A serine on one of the strands of the target, an endosialidase from Clostridia, lay where two helices of a 67-residue minibinder met its surface, within reach of side chains from both.

Target sequence: MPVVSELIRIEDDGTISFGNYELATKSKLQDFEYKGDLYKVKTFHEITKLERNGMFVYESVPGTAVNHFAVDDSEVTFAVEGNQDAQITVQLEDDREYEVFIDGIAVGGMTTNVSGKLVLSVELNEGVRTEIRIAGR

Starting binder sequence: QLSEAEEYLLMQQIQNELLQNLDYLSLEEVEKIIKYYIKQTKNEKIKRHYKTFFKMYKYYKKFGDDD

In silico complex, binder last:
């Protein structure tokens, strides 16, 4: 079950999972400690949003569930599930080229501006895990 | 003529350009751009993604980050 009933948790592999698109009303959890940072999640059927130390990390419209969210110097990876097509926005480095993969298939290259944000339109189906990898060039 | 994969990439790039210019584009301007690109494709999945993006854009503008 990919939805995160406790809203956010640390997985056995040291990544985090968050979001519950099944909720009818917005739920928030803040001050979640992970690797020395404080995370806030806001989630329900209309949106899923994650912040780190008050800064944008992830947002989807409509809501999603995200599993095994991992960030390193050069890439962001996660699995995502939702019950309809979603717009997913991720914070990356500013002014950098990225290669995007959806379920291991290259979508192509995209470049961030000074905001560092990158949006993806993704087809999501309930019960189907979609793997996202955004790799810095 | 663009392949389906090339149209998908173009769509993602257009949506990113619109997002990156959020402060400089009005809702009306974004709507006109989206409608233009919807008319340029015969791919119904691509049209659906453009429509969903615009729905997200309107939703974001209406509710913002204040929740």
């Amino acid at each position: 079950m990919p939805v995160v009933s406790e809203l956010i948790r640390i997985e056995d592999d040291g990544t985090i999972s968050f979001g519950n698109y099944e909720l009818a009303t917005k739920s928030k959890l803040q001050d979640f400690e992970y690797k020395g940072d404080l995370y806030k999640v806001k989630t329900f059927h209309e949106i899923t949003k994650l912040e780190r130390n008050g800064m944008f990390v992830y947002e989807s419209v409509p809501g999603t569930a995200v599993n095994h969210f991992a960030v390193d110097d050069s890439e962001v990876t996660f699995a995502v599930e939702g019950n309809q097509d979603a717009q997913i926005t991720v914070q990356l480095e500013d002014d950098r080229e990225y290669e995007v993969f959806i379920d291991g298939i290259a979508v192509g290259g995209m470049t961030t501006n000074v905001s560092g944000k990158l949006v993806l339109s993704v087809e999501l189906n309930e019960g189907v895990r979609t793997e996202i990898r955004i790799a810095g060039r | 003529q663009l392949s389906e994969a090339e149209e998908y990439l173009l769509m993602q790039q257009i949506q990113n350009e619109l997002l990156q210019n959020l402060d400089y584009l009005s809702l009306e301007e974004v709507e006109k751009i989206i409608k233009y690109y919807i008319k340029q494709t015969k791919n119904e999945k691509i049209k659906r993604h453009y429509k969903t993006f615009f729905k997200m854009y309107k939703y974001y503008k209406k509710f913002g980050d204040d929740d």

That serine was Ser121. Binder helix 1 ran along its strand and the neighboring target segment from Val107 to Asn113, while helix 3 covered target Gln87, Val61 and several acidic residues. All structures and binding effects described here were predicted by computation, and none was measured in a laboratory. Each trial altered the best design so far, called the parent sequence.

Trial 1 made the changes Gln15Ala/Asn16Gln in helix 1, where Gln15 had hydrogen-bonded to target Ser121 and Asn16 to the backbone of target Val119. Relative to the parent sequence, the pair was predicted to disfavor complex formation, and it was dropped. Gln16 added bonds to the target backbone at Thr111 and Lys117, but Ala15 only grazed Val119. The added bonds apparently did not make up for the shortened neighbor.

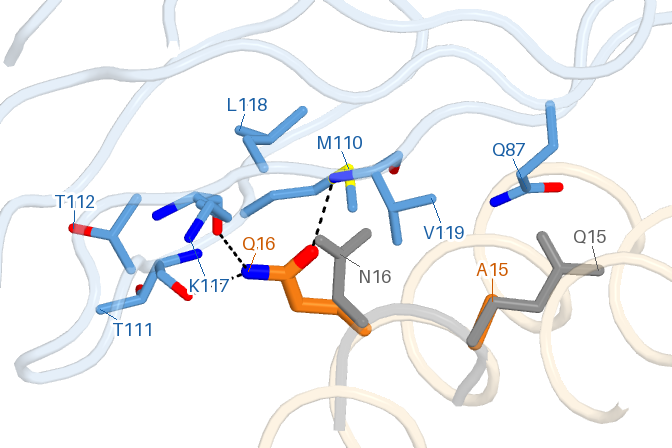
Gln15Ala/Asn16Gln is shown beside target Thr111, Lys117 and Val119, with old side chains gray, new ones orange and target residues blue. These views use one predicted model apiece and draw its polar contacts as dashes; a bond that most other predictions lack is treated as absent in the text.

Trial 2 introduced Leu19Tyr/Thr52Ser. Leu19 in helix 1 had rested on target Val119, and Thr52 in helix 3 on target Gln87. With both changes in place, the binder was predicted to outperform the parent sequence, and they were kept. Tyr19 spread across target Thr89, Lys117 and Val119, while Ser52 hydrogen-bonded to Gln87. The broader ring, the new polar contact or both could have supplied the gain.

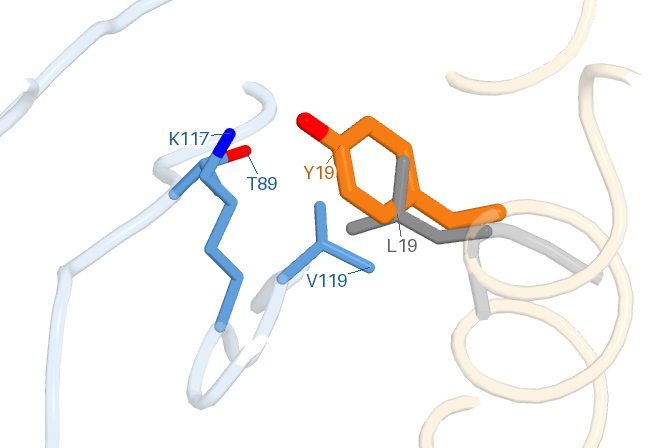
Leu19Tyr is shown with target Thr89, Lys117 and Val119.

Trial 3, Leu9Ala, changed a helix 1 residue that had lain against target Val107 and Gly108. Computed binding was far worse than that of the parent sequence, so leucine stayed. Alanine still met Val107 but no longer reached Gly108. Glycine leaves its backbone exposed, and a methyl group was probably too small to cover that flat surface.

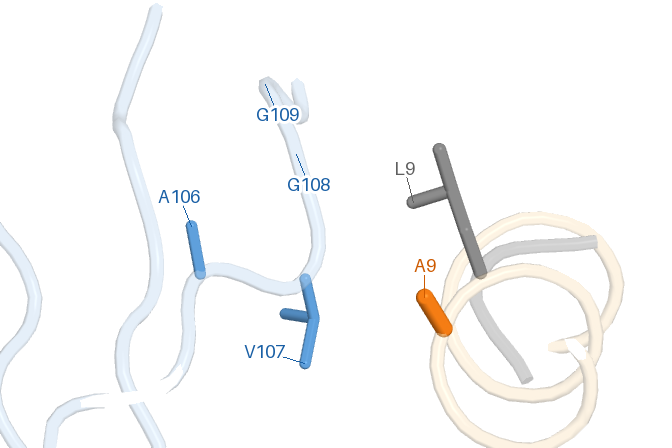
Leu9Ala is shown beside target Val107 and Gly108.

Trial 4 made Phe53Arg/Tyr59Gly in helix 3. Phe53 had leaned on target Gln87, and Tyr59 had brushed target Glu46. Following these changes, predicted binding was reduced, and neither was retained. Arg53 hydrogen-bonded to Gln87 and reached target Val119, but binder Ser52 lost its own bond to Gln87, and Gly59 made no lasting contact. Competition for Gln87 or glycine's tendency to loosen a helix may have been responsible.

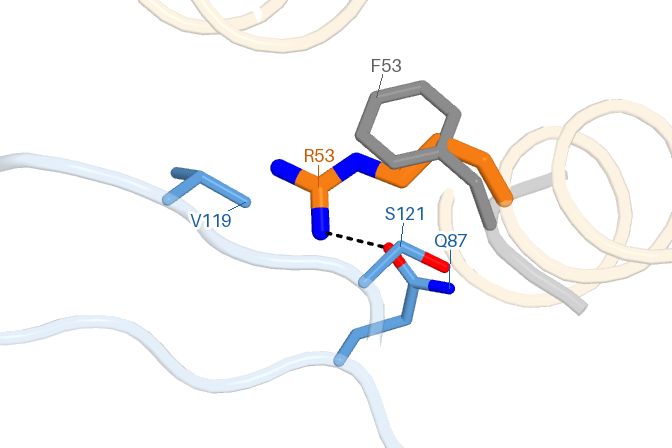
Phe53Arg is shown with target Gln87, Val119 and Ser121.

Trial 5, Leu9Tyr, returned to the leucine over target Val107 and Gly108. In the model, the change seemed to leave complex formation unaffected, and the parent sequence stood. Tyrosine covered the target from Val107 to Met110 and bonded to the Gly109 backbone, while binder Gln13 lost its bond there. The exchange may have brought little net benefit.

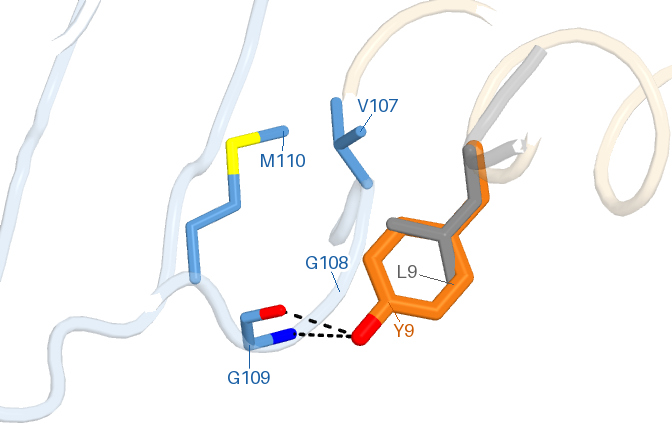
Leu9Tyr is shown along target Val107 to Met110.

Trial 6, Ser52Tyr, replaced the serine bonded to target Gln87. With tyrosine in place, the binder was predicted to underperform the parent sequence by a wide margin, and the change was discarded. The ring met target Val61, Pro62, Ala86 and Gln87 and bonded to the Val61 backbone. On the other helix, however, Tyr8 lost target Ile102 and Val107, and Gln12 lost target Leu120. Bulk at this position probably shifted the whole binder, buying local contacts at the expense of distant ones.

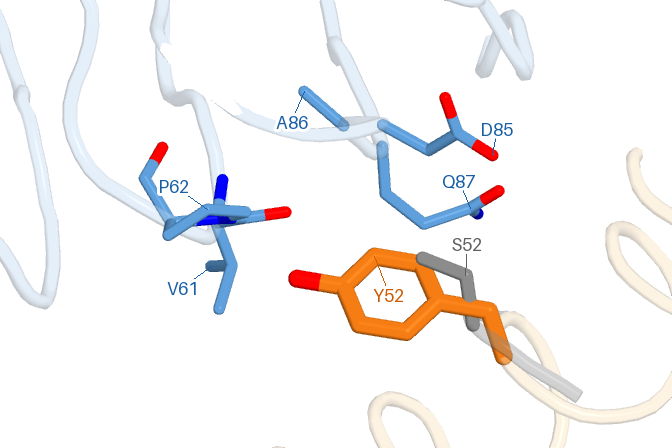
Ser52Tyr is shown among target Val61, Pro62, Ala86 and Gln87.

Trial 7, Arg48Asn, altered a helix 3 residue that had formed salt bridges with target Asp85 and Glu123. Modelled binding was much worse than that of the parent sequence, and arginine remained. Asn48 had no stable contact with the target, presumably because a short, neutral amide could neither reach the carboxylates nor complement their charge.

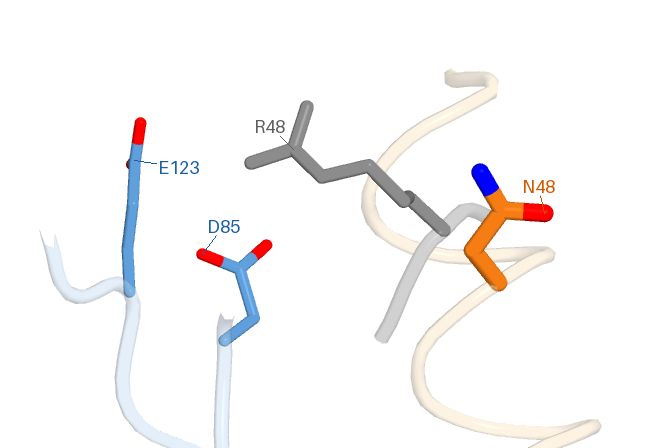
Arg48Asn is shown with target Asp85 and Glu123.

Trial 8 made Asn16Gln alone. Asn16 had touched target Leu118 and Val119 and bonded to the latter's backbone. Following the change, predicted binding was unaltered, and it was not adopted. Glutamine preserved those contacts, reached target Met110 and again bonded to the backbone of Thr111 and Lys117. The cost of ordering a longer side chain may have cancelled these gains. The result also pointed to Gln15Ala as the likelier liability in trial 1, although the parent sequences differed.

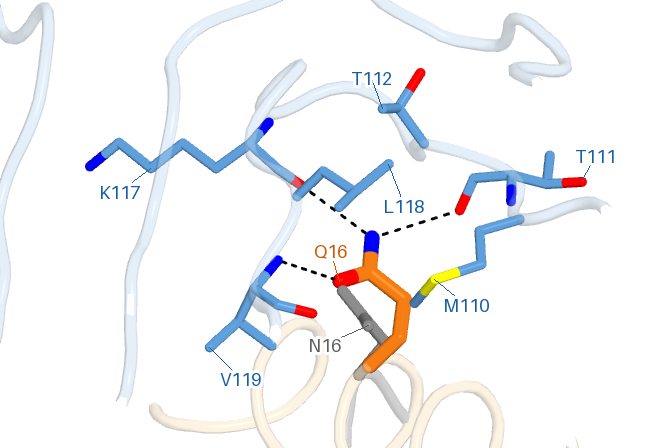
Asn16Gln is shown with target Met110, Thr111, Lys117 and Val119.

Trial 9 combined Gln13Asn/Arg48His. Gln13 in helix 1 had bonded to the backbone of target Gly109, and Arg48 had paired with target Asp85 and Glu123. The combination was computed to disfavor complex formation and was set aside. Asn13 only skimmed target Gly109 and Met110, while His48 touched Asp85 without a salt bridge. Histidine is mostly uncharged at neutral pH, so lost charge pairing was a plausible cause, though the changes were not separated.

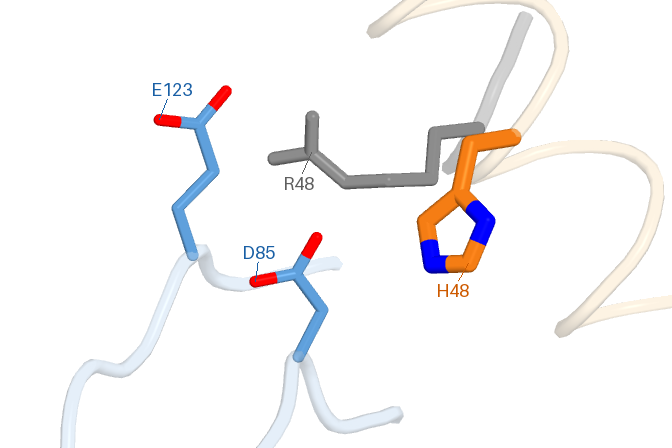
Arg48His is shown beside target Asp85 and Glu123.

Trial 10, Gln13Lys, again replaced the glutamine bonded to target Gly109. With lysine in place, the binder surpassed the parent sequence in predicted binding, and the change was carried forward. Lys13 made only glancing contact with target Gly109 and Met110. Elsewhere, target Ser121 gained a hydrogen bond from binder His49 and lost that from Gln15. These contacts did not clearly explain the improvement.

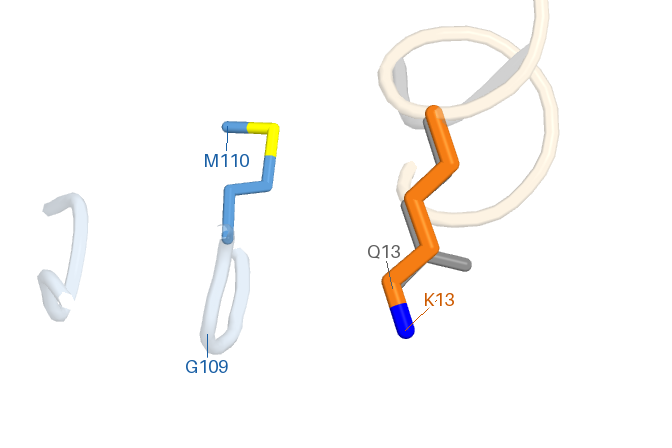
Gln13Lys is shown with target Gly109 and Met110.

Trial 11, Gln12Gly, changed a helix 1 residue that had nestled against target Met110, Leu120 and Ser121 and bonded to the serine's backbone. Predicted binding fell far below that of the parent sequence, so glutamine stayed. Gly12 scarcely reached Met110, and binder Tyr8 lost its hold on target Ile102, Val107 and Ser121. Glutamine probably both filled this space and steadied its neighbor, while glycine may also have weakened the helix.

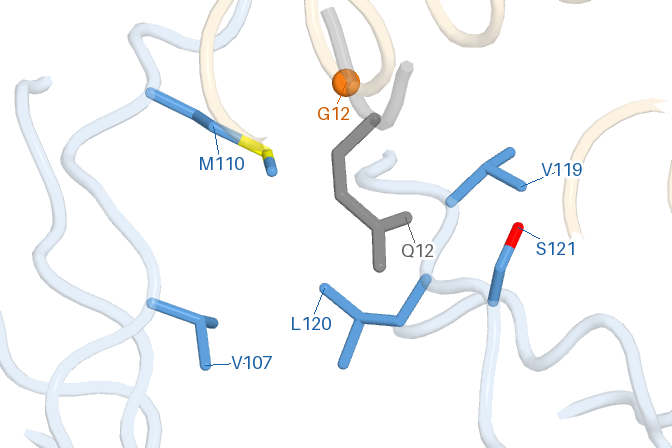
Gln12Gly is shown with target Met110, Leu120 and Ser121.

Trial 12, Gln20Asn, shortened a helix 1 side chain that had touched Asn113 in a target loop. Following the change, computed binding was enhanced, and asparagine entered the parent sequence. Asn20 touched the same residue, so the contacts offered no explanation, although a shorter amide may lose less freedom on binding.

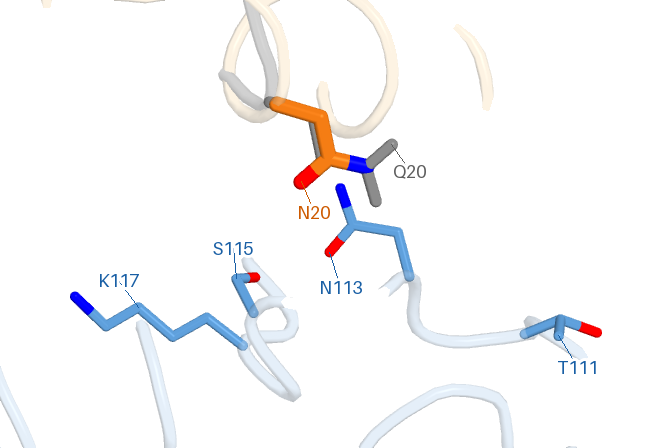
Gln20Asn is shown near target Thr111, Asn113 and Ser115.

Trial 13, Leu18Met, concerned a helix 1 residue with no persistent target contact. The change seemed to leave modelled complex formation unaffected and was not kept. Methionine also stayed clear of the target, as suited a conservative exchange outside the interface.

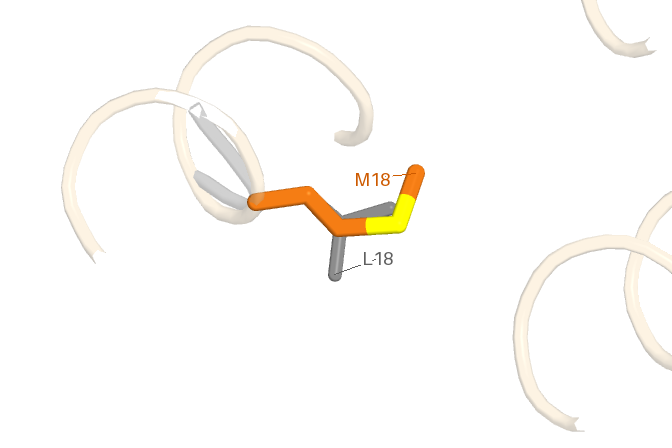
Leu18Met is shown with no target residue near enough to draw.

Trial 14, Leu9Asn, put an amide in place of the leucine covering target Val107 and Gly108. This binder was predicted to underperform the parent sequence and was dropped. Asn9 kept Gly108 and bonded to the target backbone at Gly109 but lost Val107, and binder Gln12 and His49 lost their bonds to target Ser121. A hydrogen bond was apparently a poor substitute for nonpolar coverage here.

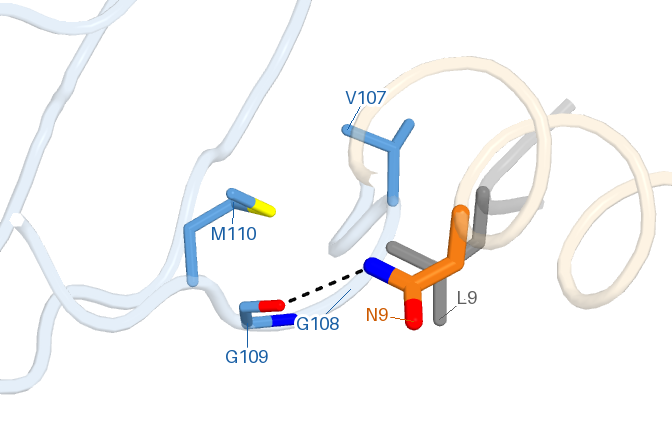
Leu9Asn is shown beside target Val107, Gly108 and Gly109.

Trial 15 made Leu9Met/Tyr60Leu. Leu9 had covered target Val107 and Gly108, while Tyr60 in helix 3 had lain against target Glu59 and Val61 and bonded to the glutamate. Expected binding was on par with that of the parent sequence, which was retained. Met9 reproduced leucine's contacts, whereas Leu60 met its partners only lightly. New links from binder Tyr59 to target Glu46 and from binder Asp67 to target Lys28 may have compensated.

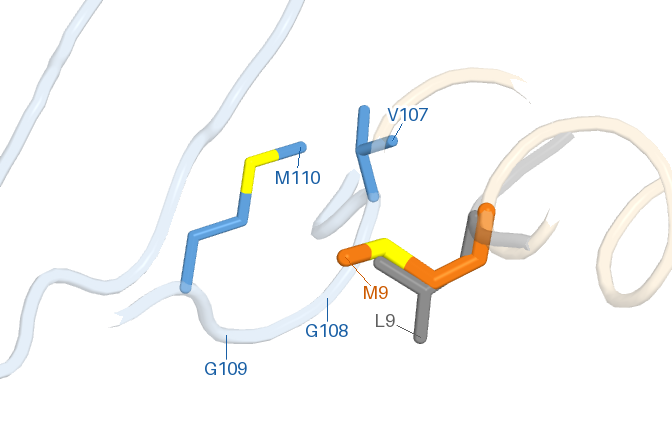
Leu9Met is shown along target Val107 to Met110.

Trial 16 introduced Gln15Leu/Tyr60Leu. By then Gln15 only brushed target Gln87, Val119 and Ser121, while Tyr60 still engaged target Glu59 and Val61. Following these changes, predicted binding was enhanced, and both were adopted. Leu15 remained in light contact, Leu60 settled against Glu59 and Val61 without a hydrogen bond, and binder Asp67 again paired with target Lys28. Comparison with trial 15 suggested a contribution from Leu15, perhaps through its nonpolar, helix-favoring character, but neither change was tested alone.

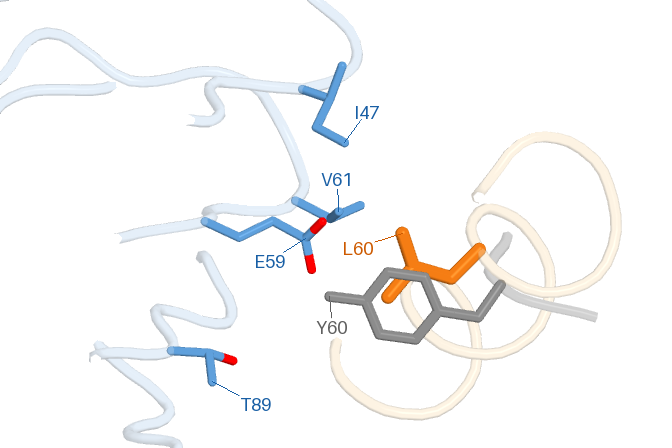
Tyr60Leu is shown with target Ile47, Glu59 and Val61.

Trial 17, Tyr8Ile, replaced a helix 1 ring that had rested on target Ile102 and Val107 and bonded to the Ser121 backbone. Complex formation appeared unaffected in the prediction, and tyrosine stayed. Ile8 made no lasting target contact, and binder Lys45 lost its salt bridge to target Glu123. The contacts did not explain why these losses were tolerated.

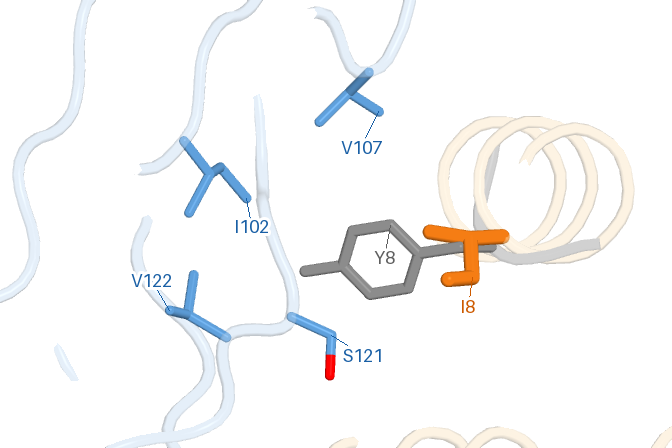
Tyr8Ile is shown with target Ile102, Val107 and Ser121.

Trial 18 made Leu15Ile/His49Thr. Leu15 had grazed target Gln87, Val119 and Ser121, while His49 in helix 3 had lain along target Ser121 to Glu123 and bonded to the serine. With both changes, the binder trailed the parent sequence in computed binding, and neither was kept. Ile15 settled on Val119, but Thr49 only skimmed Gln87 and Ser121. Loss of histidine's reach was a likely cause, though both new residues were also beta-branched, a shape that helices accommodate less readily.

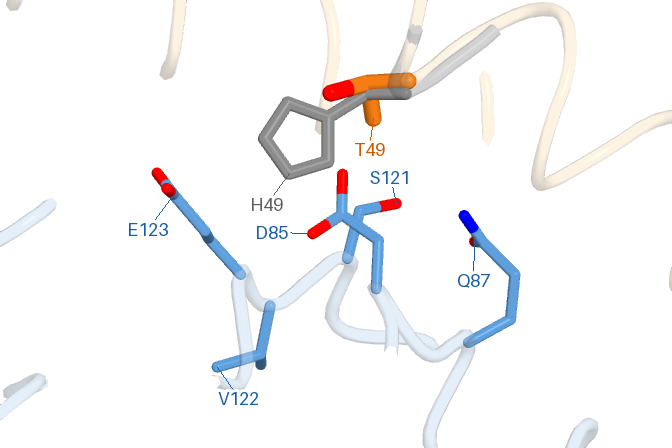
His49Thr is shown with target Gln87, Ser121, Val122 and Glu123.

The best design overall came from trial 16 and carried Gln13Lys/Gln15Leu/Leu19Tyr/Gln20Asn/Thr52Ser/Tyr60Leu. It was predicted to bind far better than the starting design, with a confidently modelled interface.

Final binder sequence: QLSEAEEYLLMQKILNELYNNLDYLSLEEVEKIIKYYIKQTKNEKIKRHYKSFFKMYKYLKKFGDDD

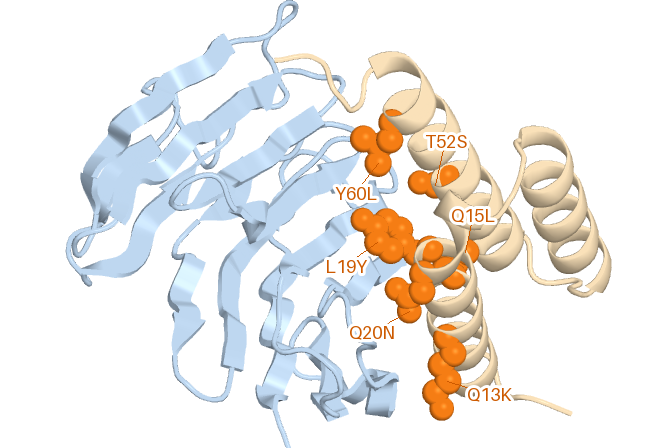
The whole final complex is shown with the target pale blue, the binder pale orange and the side chains that differ from the start as orange spheres.

On binder helix 1, the predictions favored a sizeable hydrophobic or aromatic residue at position 9 over target Val107 and Gly108, glutamine at 12 against target Met110 and Ser121, and either amide at 16 along the target backbone. Lysine at 13 and asparagine at 20 each helped, while leucine at 15 and tyrosine at 19 belonged to favorable pairs. On helix 3, they favored arginine at 48 facing target Asp85 and a small side chain at 52 beside target Gln87, with paired changes also supporting histidine at 49 over target Ser121 and allowing leucine at 60. Binder positions 8 and 18 tolerated the replacements tried. The changes to avoid were a small or short polar residue at 9, glycine at 12, loss of the long cation at 48 and bulk at 52, even where the new side chain made contacts of its own.